Student: The target is a polymerase beta nucleotidyltransferase domain-containing protein from an unclassified member of the Parcubacteria group. Its sequence, possibly a single domain, is: MNLTKKQLKELEKCFKKEPLVKLAYLFGSQATGDTGPLSDYDFAVYADTNDKKESFYLKCRLNGCITGILHTDKVDVVMLDHSDSPVLKYNAIVDGILLYEQEPYKVQVEPRVMNEYFDYTQNMIRHQLTNLTI

The starting binder is a nanobody: EVQLVESGGGVVQPGRSLRLSCAASGFTFIFYDMHWVRQAPGKGLEWIGNINVLDTALYNPSLKSLVTISRDDSTNTLYLQMNSLRAEDTAIYYCARKRGGYGSGLEGLDSWGKGTLVTVSS

Co-folded model of the target and the binder:
Amino acid sequence: MNLTKKQLKELEKCFKKEPLVKLAYLFGSQATGDTGPLSDYDFAVYADTNDKKESFYLKCRLNGCITGILHTDKVDVVMLDHSDSPVLKYNAIVDGILLYEQEPYKVQVEPRVMNEYFDYTQNMIRHQLTNLTI
Amino acid sequence: EVQLVESGGGVVQPGRSLRLSCAASGFTFIFYDMHWVRQAPGKGLEWIGNINVLDTALYNPSLKSLVTISRDDSTNTLYLQMNSLRAEDTAIYYCARKRGGYGSGLEGLDSWGKGTLVTVSS
Repeated sequence: MNLTKKQLKELEKCFKKEPLVKLAYLFGSQATGDTGPLSDYDFAVYADTNDKKESFYLKCRLNGCITGILHTDKVDVVMLDHSDSPVLKYNAIVDGILLYEQEPYKVQVEPRVMNEYFDYTQNMIRHQLTNLTI
Repeated sequence: EVQLVESGGGVVQPGRSLRLSCAASGFTFIFYDMHWVRQAPGKGLEWIGNINVLDTALYNPSLKSLVTISRDDSTNTLYLQMNSLRAEDTAIYYCARKRGGYGSGLEGLDSWGKGTLVTVSS
């Protein structure tokens, strides 16, 4: 992990200045110590909007602010409210570093992500058991 | 290997102050929220509070005026300052760490120290 405490505080400011941003996590290889070639820094963001255009422009603004602080374009911002990946969302909240939150969104969003993940894993277990010939 | 070692416990008189320390090793300290939890004799675990990676502390409302949590990232040390100690503050005090934002209070604490005993007695 190449982040400093100063950079963590600067990243918080990127999220704080966006009224739509309610939760932000740093996750992935930088949070776990695993390195990958696609993206050095993965951020998961919950925005309080149902408008996909608004979410897209927010993602672009956040990417610009974050790349300015980290001095790299190897940044990925995932919008939690629009992701279809239960595993990705689970990893973000369980293994990620919480960089920004606004009440009461943490207690509203995190249980939903966990429930989606548990439903996903139960379906995966069910399919694996159906396919086993042992 | 993850280690959390509490120190600074002992016997103190009512009304006095005490500072507990937790020395952390085996992980990258600045990436974890750090927590204090206590257990009084015959009682369950009581969450005292935490301090996050951005140095923001959150406290159990019942203890907020009596305690202060701080961290020193240069020495990988977590601190609990307790003031105006009372007999009911007699407990084993534990430090614990948390990765990620999931959960509140005691939820998601993945590594604990062995604890340090504080006895408030005349």

Where does it sit?

Tutor: Its CDR1 and CDR2 loops meet the target's N-terminal region, including the helix bearing K5, L8 and K9. CDR3 lies along target I93 to G96 and the helix bearing K106, E110 and M114. Numbering is sequential along each chain, with no antibody scheme. All structures and outcomes here are computed predictions, not laboratory measurements.

Student: What does G100T/G103N do in CDR3?

Tutor: Both glycines make backbone hydrogen bonds, G100 with target G96 and G103 with target K106 and E110. Predicted affinity falls sharply, so the start remains the running best. No reliable pose emerges; perhaps one or both side chains disturb the loop's shape.

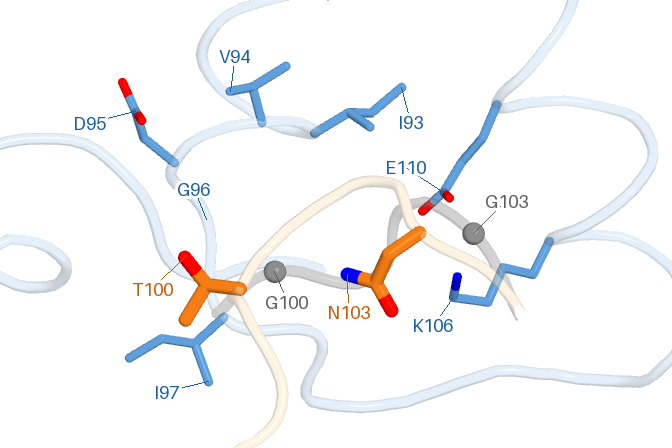
G100T/G103N near target G96, K106 and E110, with old side chains gray, new ones orange and target residues blue. The close-ups each come from a single predicted structure, whose polar contacts are dashed; only those that persist from model to model count as bonds in the text.

Student: And G101A, between them?

Tutor: G101 hydrogen-bonds through its backbone to target I93 and K106. The substitution is predicted to strengthen binding greatly, and this mutant becomes the running best. A101 keeps those bonds, takes over the bond to target G96 and rests against target Y25 and L98, probably filling a small hydrophobic hollow. Binder R99 also trades its earlier contacts for a salt bridge with target D95.

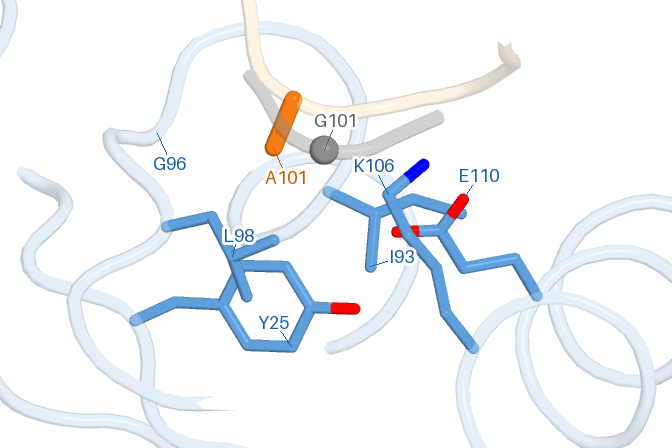
G101A among target Y25, I93, G96 and L98.

Student: What about D55R in CDR2?

Tutor: D55 forms salt bridges with target K5 and K9. Arginine is predicted to be very damaging, leaving the nanobody without a dependable placement. The lysines probably repel its positive charge.

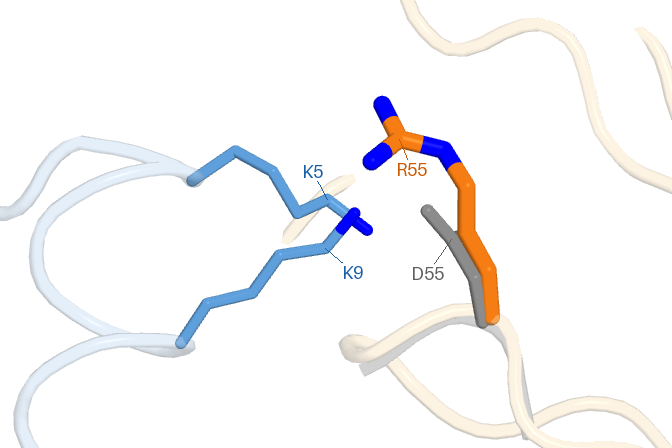
D55R, overlaid on the earlier pose, beside target K5 and K9.

Student: How does A57E/A101G fare?

Tutor: A57 in CDR2 has no consistent target contact, while A101 touches target Y25 and L98. Predicted affinity falls steeply. E57 finds no steady partner, and both the alanine's packing and the R99 salt bridge disappear. Losing the methyl is the likely cause, given what G101A does alone.

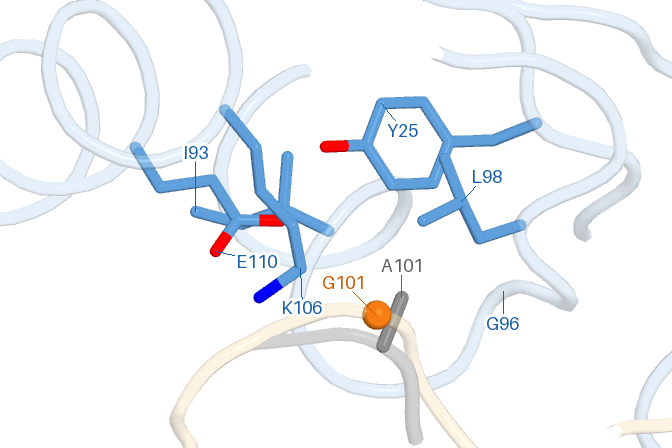
A101G beside target Y25 and L98.

Student: What happens with D55I?

Tutor: This replaces the aspartate paired with target K5 and K9, and is predicted to impair binding severely. The pose is uncertain. Since isoleucine is neutral, simply losing the salt bridges may be enough to do harm.

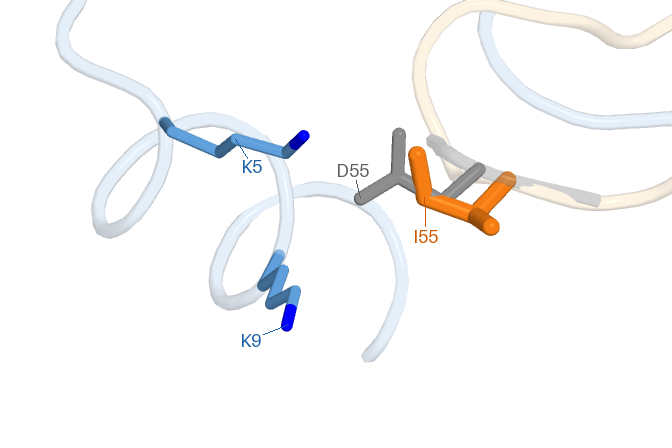
D55I near target K5 and K9.

Student: And F31T/A101L?

Tutor: F31 in CDR1 lies against target M1, L3, L8 and I97, and A101 against target Y25 and L98. The pair is predicted to weaken binding greatly, with no convincing complex. Threonine may cover too little, or leucine may be too large; this mutant cannot separate them.

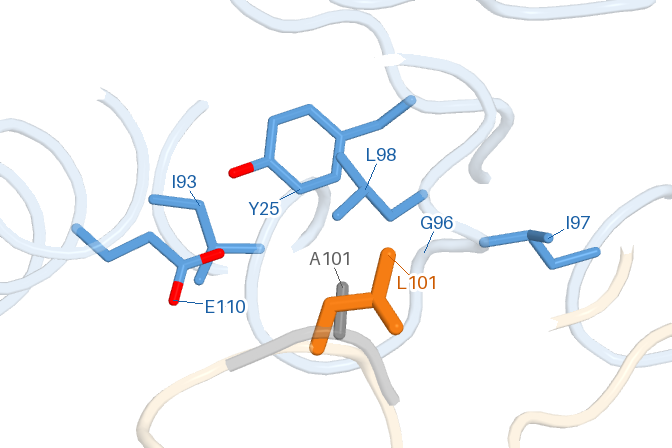
A101L among target Y25, I93 and L98.

Student: What does L54W do?

Tutor: L54 in CDR2 nestles among target L8, K9, E12 and L99. Tryptophan is predicted to be highly damaging. No trustworthy pose results, plausibly because its rings cannot fit between helix and strand.

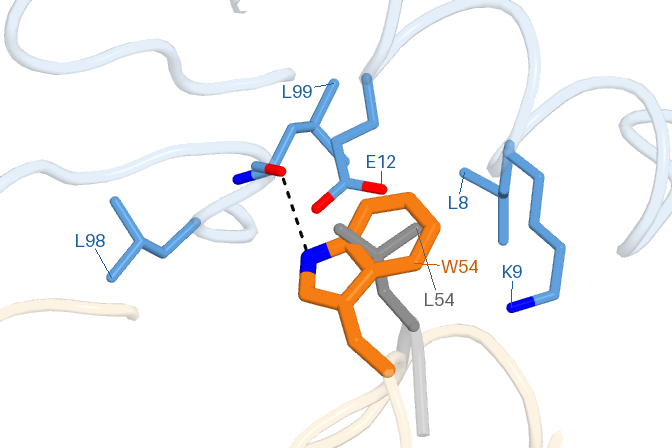
L54W among target L8, K9, E12 and L99.

Student: How about F31Y?

Tutor: The phenylalanine covers target M1, L3, L8 and I97. Predicted affinity rises, and F31Y joins G101A in the running best. Y31 touches target N2, L3 and I97 and hydrogen-bonds to the L3 backbone, while binder D55 gains packing against target K5. The hydroxyl probably anchors a ring that still covers hydrophobic surface.

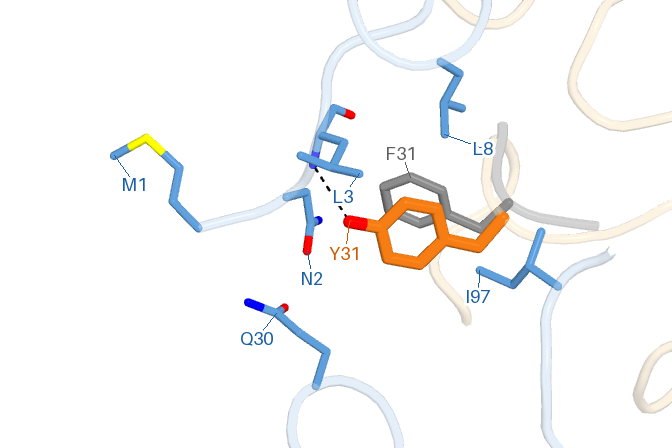
F31Y beside target M1, N2, L3 and I97.

Student: And G100S?

Tutor: G100 now only grazes target I93 to G96. Serine is predicted to impair binding substantially. It touches target V94 and bonds to its backbone, but binder A101 and Y102 lose their backbone bonds to target I93. The new contact seems to pull the loop out of place.

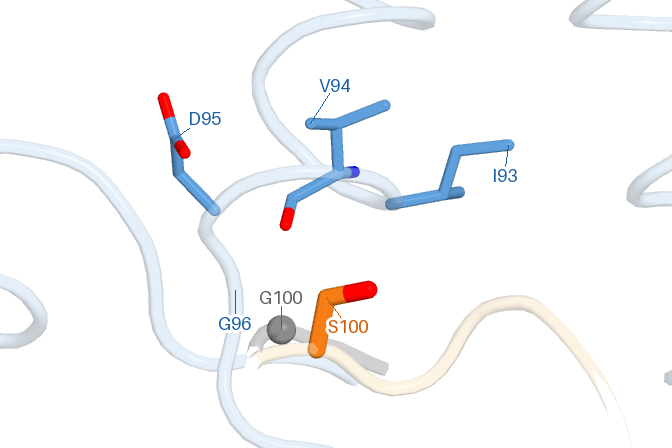
G100S along target I93 to G96.

Student: What about Y102R?

Tutor: Y102 in CDR3 bonds to the backbone of target I93 and lies against I93, V94, E110 and M114. Predicted affinity falls a long way, and the placement becomes unreliable. Despite the nearby glutamate, this patch seems to prefer a ring to a positive charge.

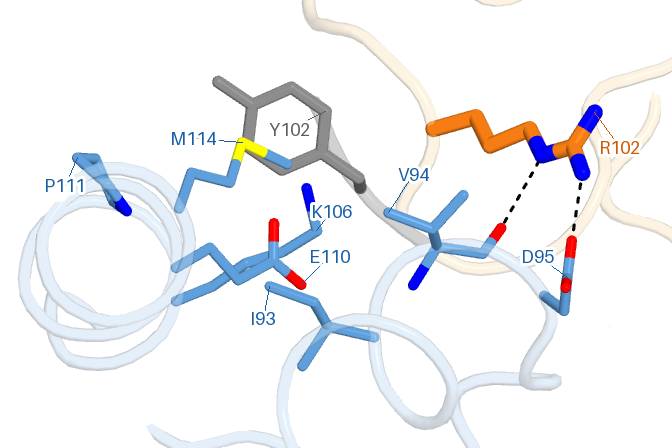
Y102R among target I93, V94, E110 and M114.

Student: How does R99K/G100N do?

Tutor: R99 pairs with target D95, and G100 skims the same stretch. Together the substitutions are predicted to be very damaging, with no clear pose. G100S makes the asparagine a suspect, though neither change is isolated.

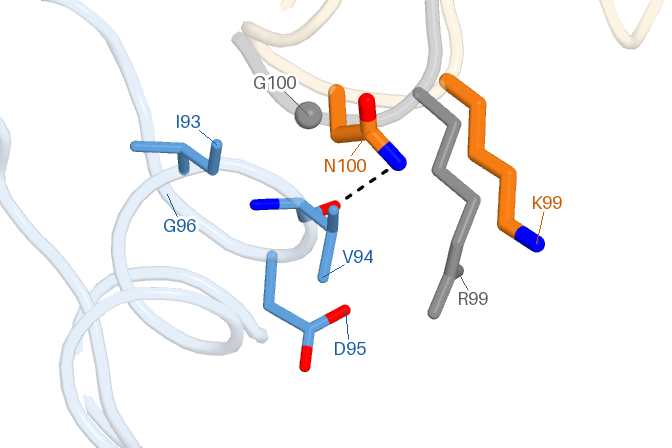
R99K/G100N near target V94, D95 and G96.

Student: And V53T/A101Y?

Tutor: V53 in CDR2 touches target I97 and makes a backbone bond to target K5; A101 sits against target Y25 and L98. This mutant is predicted to weaken binding severely and has no settled placement. Tyrosine may overfill the hollow, although threonine's polarity could also contribute.

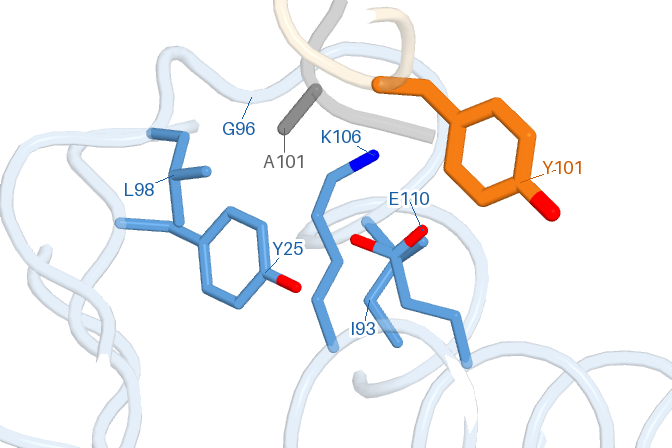
A101Y beside target Y25, I93 and L98.

Student: What comes of T28R/A101D?

Tutor: T28 in CDR1 just brushes target N2, while A101 occupies the hollow by target Y25 and L98. Predicted affinity falls heavily, without a credible pose. Burying aspartate's charge is a plausible cause, but the arginine's share is unknown.

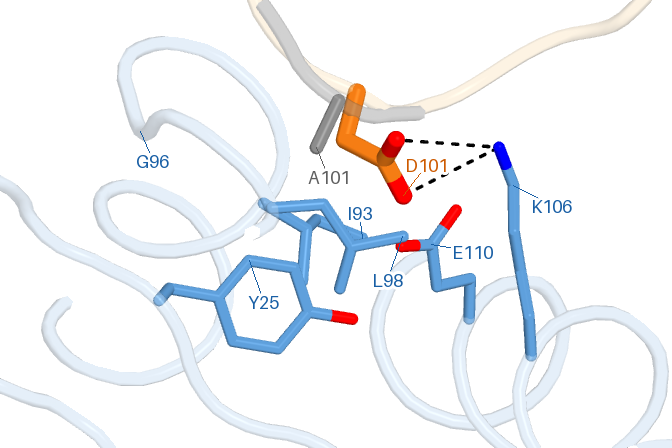
A101D near target Y25, L98 and E110.

Student: What about Y102K?

Tutor: The tyrosine spans target I93, V94, E110 and M114. Lysine is predicted to impair binding greatly, leaving the arrangement unresolved. Like arginine, it probably cannot replace the ring's broad packing.

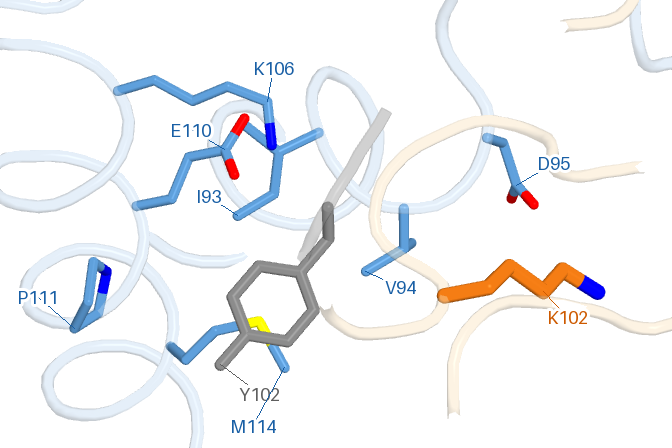
Y102K, overlaid on the earlier pose, near target I93, V94, E110 and M114.

Student: And D55Q/Y102L?

Tutor: D55 pairs with target K5 and K9, and Y102 covers the patch around target I93 and M114. The combination is predicted to be strongly damaging, and no firm pose emerges. Glutamine lacks the charge and leucine the ring; either loss could explain it.

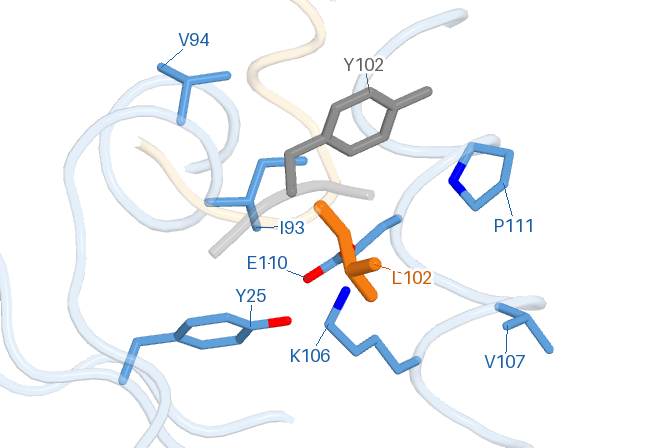
Y102L, overlaid on the earlier pose, near target I93, V94 and E110.

Student: How does L58K/R99K fare?

Tutor: L58 in CDR2 has no regular target contact, and R99 forms the salt bridge with target D95. The pair is predicted to improve binding and is carried into the running best. K58 forms a salt bridge with target E101, while K99 only brushes target V94 and D95. Binder Y31 shifts from target N2 to M1, bonding to its backbone too. The new bridge may outweigh the lost one, but neither substitution appears alone.

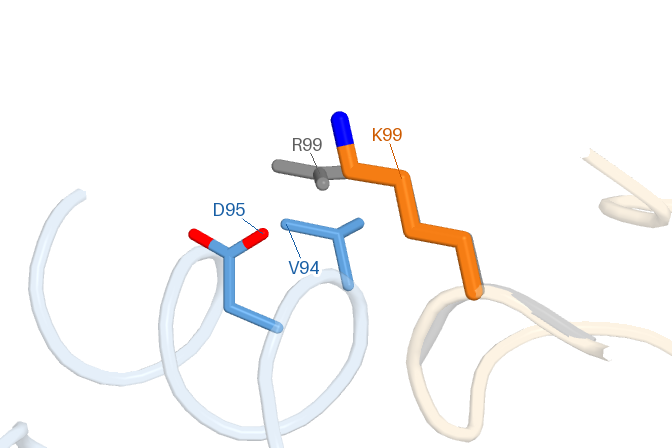
R99K beside target V94 and D95.

Student: What does G100Y do?

Tutor: G100 lightly touches target I93 to G96. With tyrosine, predicted affinity falls sharply. Y100 leans on target V94, but binder A101 loses its bond to target G96 and its packing against L98, and binder Y31 loses packing against target L3. As with serine, a side chain here seems to dislodge its neighbors.

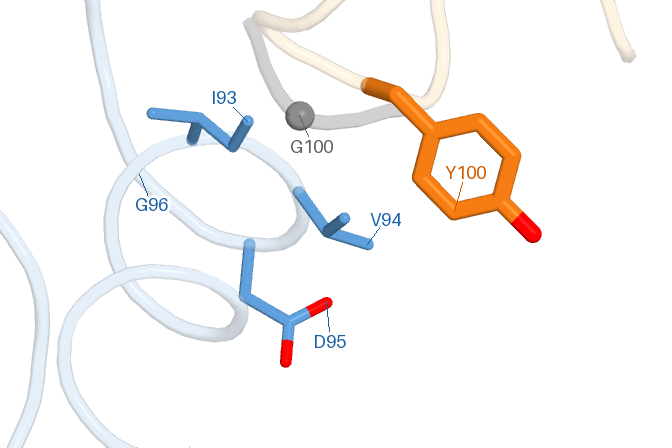
G100Y along target I93 to G96.

Student: Which design is best overall?

Tutor: F31Y/L58K/R99K/G101A, which has a confidently modelled interface and is predicted to bind far better than the start: EVQLVESGGGVVQPGRSLRLSCAASGFTFIYYDMHWVRQAPGKGLEWIGNINVLDTAKYNPSLKSLVTISRDDSTNTLYLQMNSLRAEDTAIYYCARKKGAYGSGLEGLDSWGKGTLVTVSS

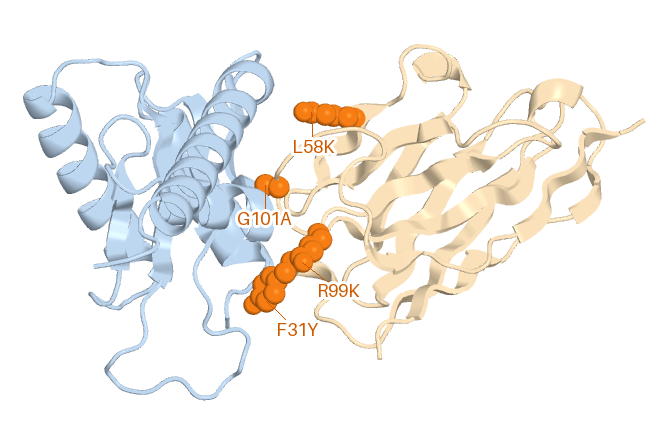
The final complex, with the target pale blue, the binder pale orange and side chains that differ from the start as orange spheres.

Student: So what does this target want from a binder?

Tutor: In CDR1, the predictions favor an aromatic residue at 31, preferably tyrosine, covering target L3 and I97 while bonding to the N-terminal backbone. In CDR2, they favor keeping the moderately sized hydrophobic V53 and L54, and a negative charge at 55 facing target K5 and K9. A lysine at 58 reaching target E101 may help, and the salt bridge from binder position 99 appears dispensable alongside it.

In CDR3, they favor glycine at 100, alanine at 101 against target Y25 and L98, and tyrosine at 102, with G103 retained, so the loop's backbone can hydrogen-bond to the target. They argue against a side chain at 100, tryptophan at 54, a neutral or positive residue at 55, and a positive one at 102. Bulk or charge at 101 also looks unfavorable, though that evidence comes only from paired substitutions.